# Antibody variants against KmtR

The target is KmtR, a helix-turn-helix transcriptional regulator. Its site combines helical residues, among them an exposed tryptophan, with arginine-rich strands and short loops. The binder is an antibody Fv, numbered sequentially along each chain. Every structure and every effect on binding here comes from computation, not measurement.

Target: MYARDNESGANPVQEQPTGEQVETAVAAFRLLSDGTRLRLMWLLSSAEYDVGSLAESLQVARPSVSQHLAKLRYAGLVRTRRDGRRVLYRARDSHVRSLIKEALFHADHEISGQPRHD

Starting design: VH: QVQLQQSGPRLVRPSQTLSLTCAISGDELNKDNSQSSWIRQSPSRGLEWLGRTWFLDEWVNDYAVSVKSRITVNPDTSRNQFTLQLNSVTPEDTALYYCARARPISSKGAGHTFEYWGQGTLVTVSS VL: QSALTQPASVSGSPGQSITISCTGTSSDVGLFTILNWYQQHPDKAPKVLLYEAKKRPSGVSSRFSGSKSGNTASLTISGLQAEDQADYHCSSYRVTLETVFGGGTKLTVL

Predicted complex (target, then binder):
Amino acid sequence: MYARDNESGANPVQEQPTGEQVETAVAAFRLLSDGTRLRLMWLLSSAEYDVGSLAESLQVARPSVSQHLAKLRYAGLVRTRRDGRRVLYRARDSHVRSLIKEALFHADHEISGQPRHD
Amino acid sequence: QVQLQQSGPRLVRPSQTLSLTCAISGDELNKDNSQSSWIRQSPSRGLEWLGRTWFLDEWVNDYAVSVKSRITVNPDTSRNQFTLQLNSVTPEDTALYYCARARPISSKGAGHTFEYWGQGTLVTVSS
Amino acid sequence: QSALTQPASVSGSPGQSITISCTGTSSDVGLFTILNWYQQHPDKAPKVLLYEAKKRPSGVSSRFSGSKSGNTASLTISGLQAEDQADYHCSSYRVTLETVFGGGTKLTVL
Repeated sequence: MYARDNESGANPVQEQPTGEQVETAVAAFRLLSDGTRLRLMWLLSSAEYDVGSLAESLQVARPSVSQHLAKLRYAGLVRTRRDGRRVLYRARDSHVRSLIKEALFHADHEISGQPRHD
Repeated sequence: QVQLQQSGPRLVRPSQTLSLTCAISGDELNKDNSQSSWIRQSPSRGLEWLGRTWFLDEWVNDYAVSVKSRITVNPDTSRNQFTLQLNSVTPEDTALYYCARARPISSKGAGHTFEYWGQGTLVTVSS
Repeated sequence: QSALTQPASVSGSPGQSITISCTGTSSDVGLFTILNWYQQHPDKAPKVLLYEAKKRPSGVSSRFSGSKSGNTASLTISGLQAEDQADYHCSSYRVTLETVFGGGTKLTVL
């Protein structure tokens, strides 16, 4: 803990996230509160996939996967590129990937009971 | 024709930093969604993935938990190569070190496989 | 804590079929859809043999096939040949997105 009156100045007010930042983050968390969408984001953080491969991986019907992907895309959690006739999906960027990675790292620690740093 | 050529010292003293380089020809290091990894192999541990750098519109690093405190993997786009630095080595870091590149399999986006491997560098850590 | 368990060795005679297993924990249910198999001959780097547990890249013999059931993936080699004598490795991702390899299986052709 710091001592009062150190040579560095005090900064008692911190900038708060904007309302738009909060709304955007909440929308992302609401989408990720679904087990199928969380599993989709995990796969899409590991590689690119088309809908068929995602449906096979999750054992979920293709129309359902397409609906989930549409929601994820509108929320800015996934992006696409064309590869010939197919559309490939992946996690939008490194920040989204880090969000998914940290959430699952935390869950793995809670389930395994392993020490964090030890 | 993609080829990976490894270089670096084969003997490293305990407590020093192991540094290896992997030069890429026939492909670009910063090709989007390409992964560049270091993998080592020893009789006691088999194949062990150490870490990677990948380009996802920007550079991202992933490291194995077992070495995370000691490892750095650096891309160098100007030389089209990537490097391994492993700090504070011990004799248990003695192994055959490979660099490898993983690419998405284009037909269905089937994830990444280590399609290209360097020739391997046997690194001995001893006094 | 092992992520992927393989038998240390298997053996078979020419012409037989053999199977090598790769078993993950129940918490790794999704791993097998991204599971790869590699073949490694002595003094050589590994080569991709199968991807997505069962798909063959171009140039890999149809004698190599893969399957999965529950938390176990299997590599089957039919019509065993002398050149199949090698080490076989499975790999996948941990839930934390780390790459993991199985312990490897040494195949001996008798």

## CDR-H2 and CDR-L3

Changing heavy-chain Asp57 to Glu leaves predicted affinity about the same. Either acid at this CDR-H2 position forms a salt bridge with target Arg79, so the extra methylene appears to be tolerated. Light-chain Thr33 loses its hydrogen bond to target Ser57. The starting design remains the current lead.

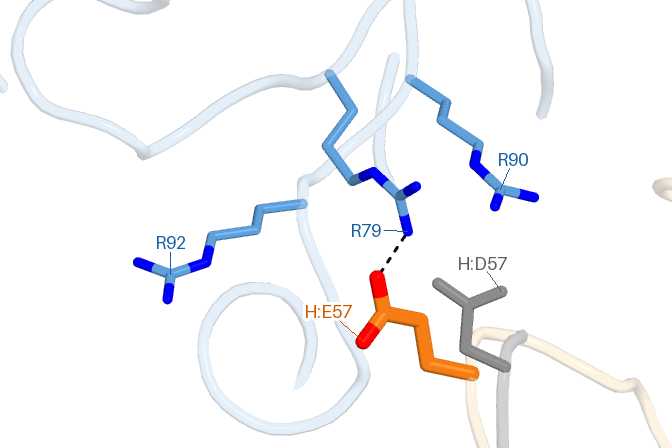
Heavy-chain Asp57 (gray) to Glu (orange), with target Arg79, Arg90 and Arg92 in blue. Each close-up shows one of several predicted models, with close polar atoms joined by dashes; the text counts only contacts that most of the models share.

With light-chain Leu97 to Phe, predicted affinity increases. In CDR-L3, leucine rests against target Trp42, Ser45, Ser46 and Arg97; phenylalanine trades the Ser46 contact for target Lys101. Its broad ring plausibly fits better between the tryptophan and the long hydrocarbon stems of the basic residues.

The heavy chain adjusts too. Its Gln35 and Leu56 gain hydrogen bonds, its Arg52 no longer crowds target Arg97, and its Asp32 and Asp57 lose salt bridges. This variant becomes the current lead.

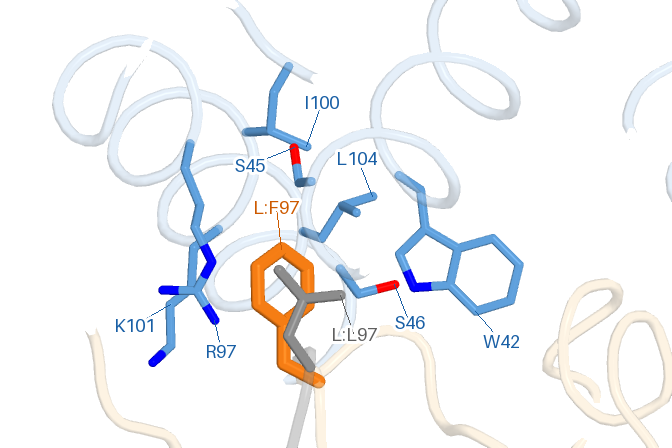
Light-chain Leu97 to Phe, with target Trp42, Ser45, Ser46, Arg97 and Lys101.

Pairing heavy-chain Phe55 to Tyr with heavy-chain Leu56 to Ile is expected to make little difference. Position 55 hydrogen-bonds to target Arg90 through its backbone with either ring. At position 56, leucine lies against target Arg90, Asp93 and Arg97, while isoleucine meets target Ala91, Asp93 and Ser94. The backbone bond to target Arg79 survives, joined by another to Arg90. These nonpolar side chains seem roughly interchangeable, and neither change is kept.

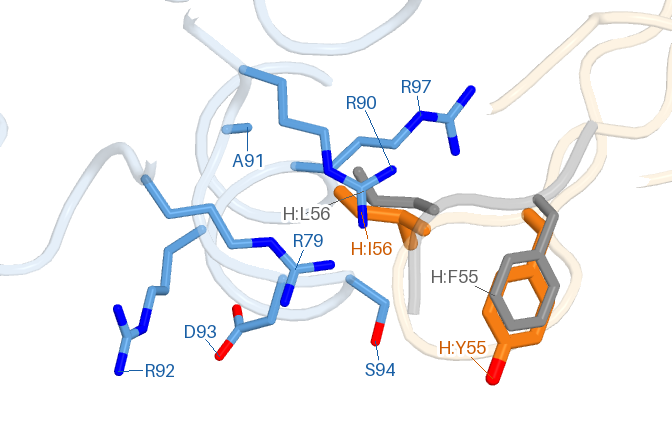
Heavy-chain Phe55 to Tyr and Leu56 to Ile, with target Arg79, Arg90, Ala91, Asp93, Ser94 and Arg97.

Heavy-chain Glu58 to Ile together with light-chain Tyr93 to Ala is expected to hurt. Isoleucine still touches target Ser94 but cannot hydrogen-bond to it as glutamate does. In CDR-L3, tyrosine covers target Trp42 and Ser46 and bonds to the serine, whereas alanine reaches only Trp42. Light-chain Thr33 and Arg94 also lose contact with that tryptophan. Both changes remove hydrogen bonding, so either could be responsible, and the current lead stands.

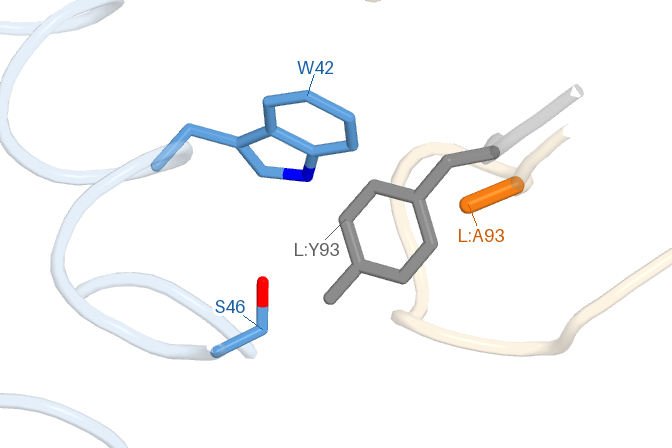
Light-chain Tyr93 to Ala, with target Trp42 and Ser46.

For light-chain Phe97 to Asp, predicted affinity decreases sharply. The ring sits against target Trp42, Ser45, Arg97 and Lys101, but the aspartate variant cannot be placed reliably, so its contacts are unknown. An acid might look suited to the arginine and lysine, yet it probably sacrifices nonpolar contact and puts a charge where water has poor access. The variant is dropped.

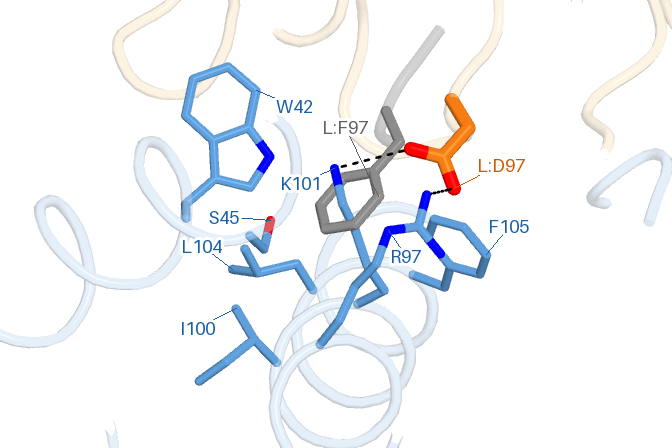
Light-chain Phe97 to Asp, with target Trp42, Ser45, Arg97, Lys101 and Phe105.

Light-chain Phe97 to Glu is expected to hurt badly. No dependable model of the complex emerges to show what replaces the ring's contacts. Extra reach does not rescue the acid, which suggests that this patch, bordered by target Ile100 and Leu104, favors nonpolar bulk over charge pairing. Phenylalanine stays.

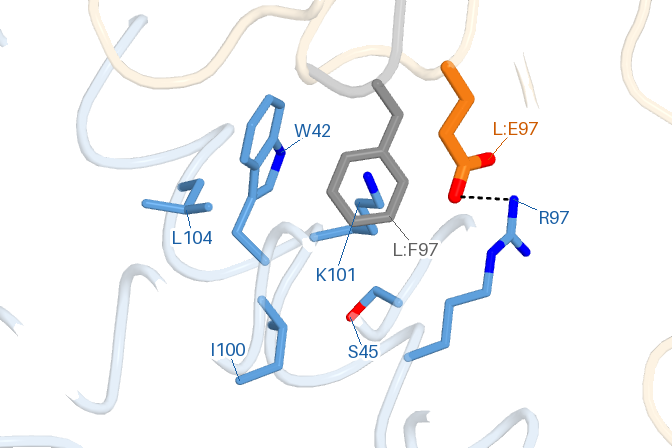
Light-chain Phe97 to Glu, with target Trp42, Arg97, Ile100, Lys101 and Leu104.

## Around target Ser53 and Glu56

Combining heavy-chain Lys108 to Gln with light-chain Glu52 to Lys leaves predicted affinity essentially level. In CDR-H3, glutamine removes a positive charge near target Arg86, lies against that residue and target Asp50, and keeps the backbone bond to target Ser53. In CDR-L2, lysine turns a repulsive approach to target Glu56 into a salt bridge.

Losses elsewhere may offset these gains: heavy-chain Ser107 gives up its backbone bond to target Arg86, and light-chain Thr33 leaves target Trp42. Neither change is carried forward.

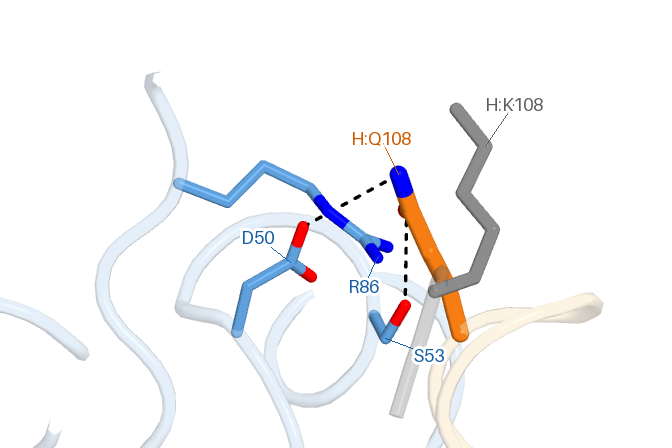
Heavy-chain Lys108 to Gln, with target Asp50, Ser53 and Arg86.

Light-chain Lys54 to Arg has no clear effect on predicted affinity. In the current lead this CDR-L2 lysine makes no consistent contact, and arginine only grazes target Glu56. The backbone bond from heavy-chain Ser107 to target Arg86 again disappears. Lysine is retained.

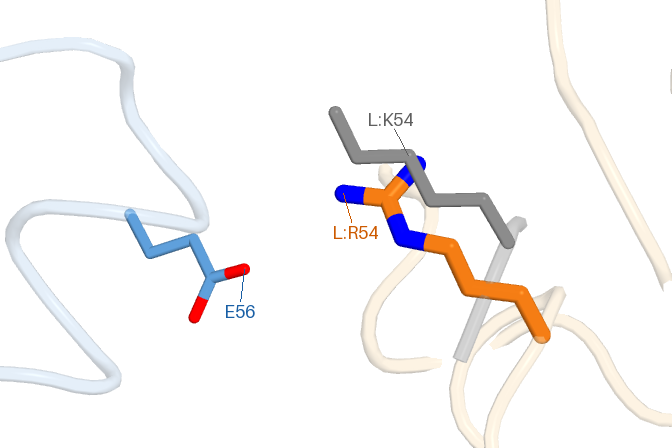
Light-chain Lys54 to Arg, with target Glu56.

## CDR-H1, CDR-H3 and the light-chain loops

When heavy-chain Asn33 to Gly accompanies heavy-chain Ile105 to Tyr, predicted affinity increases. In CDR-H1, asparagine leans on target Glu48, while glycine only skims target Glu48, Arg81 and Arg90. In CDR-H3, isoleucine has no lasting contact and tyrosine just reaches target Arg86.

Such light contacts explain little, so the benefit may be indirect. The backbone of heavy-chain Asp32 now bonds to target Arg81, heavy-chain Trp54 meets target Ala47, and light-chain Glu52 bonds to target Ser53. Neither change can be credited alone, and both enter the current lead.

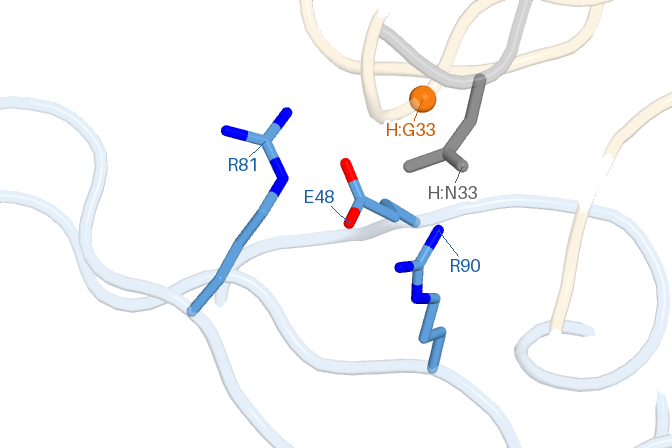
Heavy-chain Asn33 to Gly, with target Glu48, Arg81 and Arg90.

With heavy-chain Ser106 to Pro and light-chain Thr96 to Gly, predicted affinity decreases. The CDR-H3 position stays peripheral: serine brushes target Asp83, and proline also brushes target Arg86. In CDR-L3, threonine sits against target Phe105 and Asp108, but glycine has only a glancing contact with target Lys101. Heavy-chain Trp54 and Val60 and light-chain Glu52 also lose contacts. The missing threonine side chain or altered loop shapes could be the cause, and the pair is set aside.

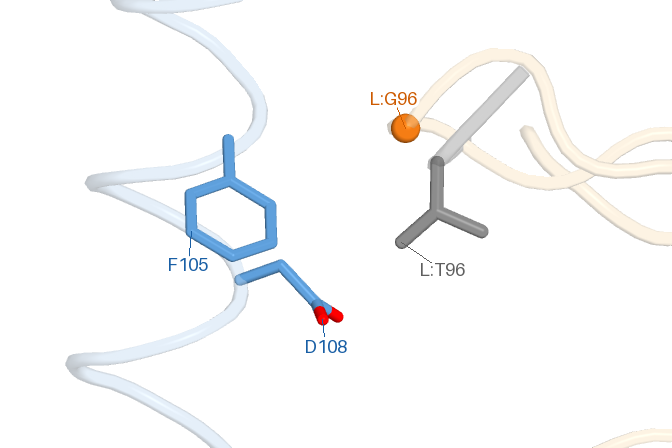
Light-chain Thr96 to Gly, with target Phe105 and Asp108.

Light-chain Lys54 to Arg, repeated on the updated lead, leaves predicted affinity about where it is. Here lysine and arginine each form a salt bridge with target Glu56, so either positive group seems to serve. Heavy-chain Tyr105 gains contact with target Leu88 without evident benefit, and the current lead holds.

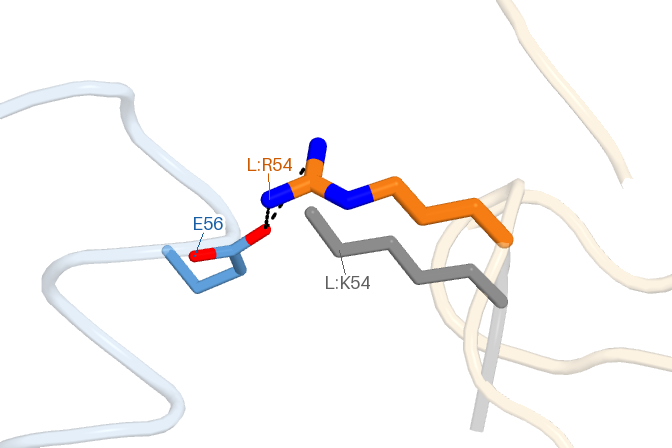
Light-chain Lys54 to Arg, shown with target Glu56.

## CDR-H2 beside target Arg90 to Arg97

Heavy-chain Leu56 to Asn plus heavy-chain Ser107 to Thr is expected to hurt. Asparagine exchanges leucine's packing against target Arg90, Asp93 and Arg97 for hydrogen bonds to target Arg79, Arg90 and the Ala91 backbone. Neighboring heavy-chain Asp57 loses contact with target Asp93 and the Ser94 backbone. Position 107 only grazes target Arg86 either way.

Since the earlier isoleucine variant holds level, lost nonpolar packing at position 56 is a reasonable explanation, though the change is not isolated. The variant is not kept.

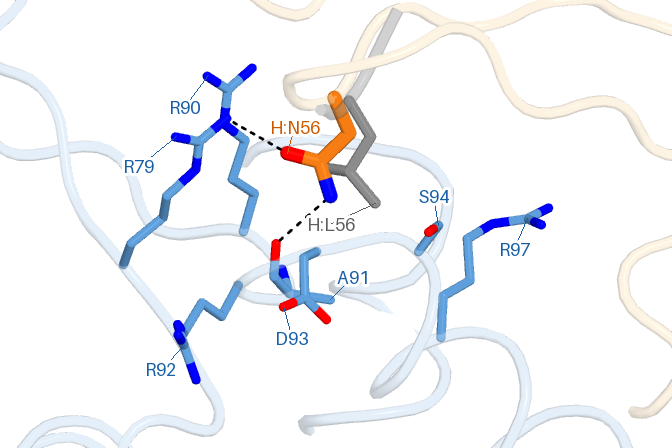
Heavy-chain Leu56 to Asn, with target Arg79, Arg90, Ala91, Asp93 and Arg97.

Changing heavy-chain Asp57 to Tyr brings a large decrease in predicted affinity. In the current lead, aspartate tucks against target Asp93, despite their shared charge, and hydrogen-bonds to the side chain and backbone of target Ser94. Tyrosine instead lies against target Arg79 and Arg90, while heavy-chain Leu56 loses its bond to target Arg79 and its contact with target Arg97. With glutamate tolerated in the starting design, the likely problem is that a bulky, uncharged ring displaces the loop. Aspartate stays.

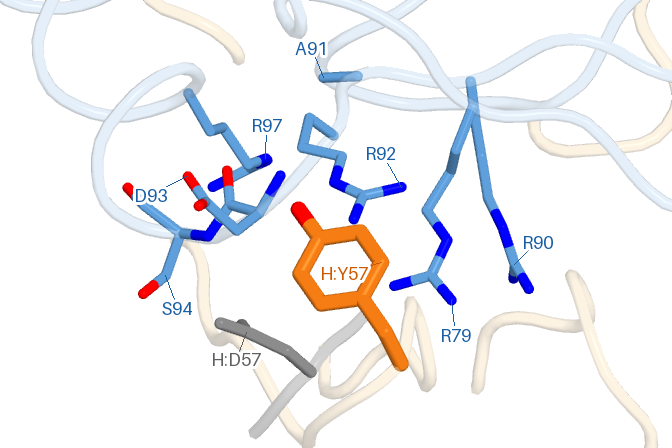
Heavy-chain Asp57 to Tyr, with target Arg79, Arg90, Asp93 and Ser94.

## CDR-H3 beside target Ala47 to Tyr49

Heavy-chain Gly111 to Pro is expected to help. Glycine scarcely reaches target Ala47 and Glu48, whereas the proline ring settles against target Ala47 and Tyr49. Proline adds nonpolar surface and may also steady the loop. Heavy-chain Tyr105 now meets target Tyr49, and heavy-chain Phe55 and Leu56 gain contacts, although heavy-chain Asp32 and His112 and light-chain Glu52 lose some. The change joins the current lead.

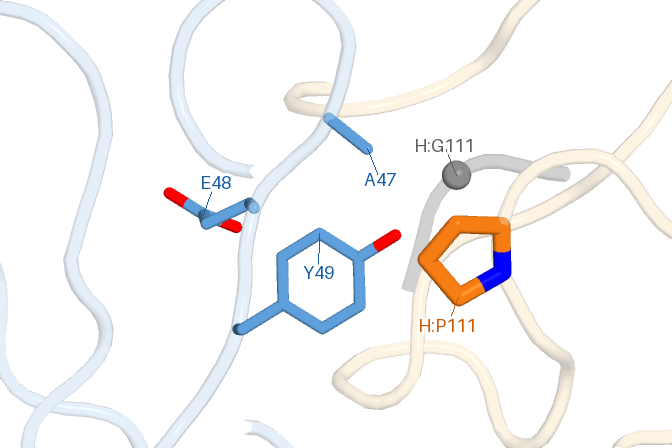
Heavy-chain Gly111 to Pro, with target Ala47, Glu48 and Tyr49.

## The whole interface

The best design combines light-chain Leu97 to Phe with heavy-chain Asn33 to Gly, Ile105 to Tyr and Gly111 to Pro. Its predicted affinity is far above that of the start, and its interface is modelled with confidence.

Final design: VH: QVQLQQSGPRLVRPSQTLSLTCAISGDELNKDGSQSSWIRQSPSRGLEWLGRTWFLDEWVNDYAVSVKSRITVNPDTSRNQFTLQLNSVTPEDTALYYCARARPYSSKGAPHTFEYWGQGTLVTVSS VL: QSALTQPASVSGSPGQSITISCTGTSSDVGLFTILNWYQQHPDKAPKVLLYEAKKRPSGVSSRFSGSKSGNTASLTISGLQAEDQADYHCSSYRVTFETVFGGGTKLTVL

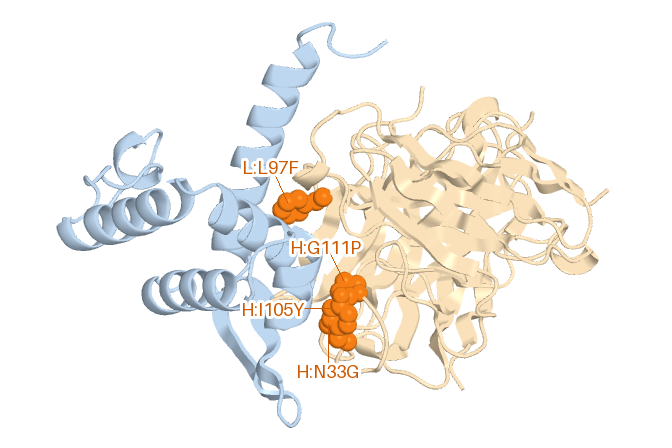
The final complex, with the target pale blue, the binder pale orange and the side chains that differ from the start as orange spheres.

The predictions favor an aromatic ring at light-chain 97, against target Trp42, Arg97 and Lys101, and proline at heavy-chain 111, against target Ala47 and Tyr49. Heavy-chain Gly33 and Tyr105 are favored as a pair, and heavy-chain 57 is best left acidic. Less directly, paired changes support a nonpolar side chain at heavy-chain 56, hydrogen bonding from heavy-chain Glu58 and light-chain Tyr93 to target Ser94 and Ser46 respectively, and light-chain Thr96 against target Phe105.

The clearest things to avoid are an acid at light-chain 97 and tyrosine at heavy-chain 57. Variants that adjust charged residues near target Glu56 bring no predicted gain. Although this site is rich in charge, the predictions favor close nonpolar packing with the supporting hydrogen bonds left in place.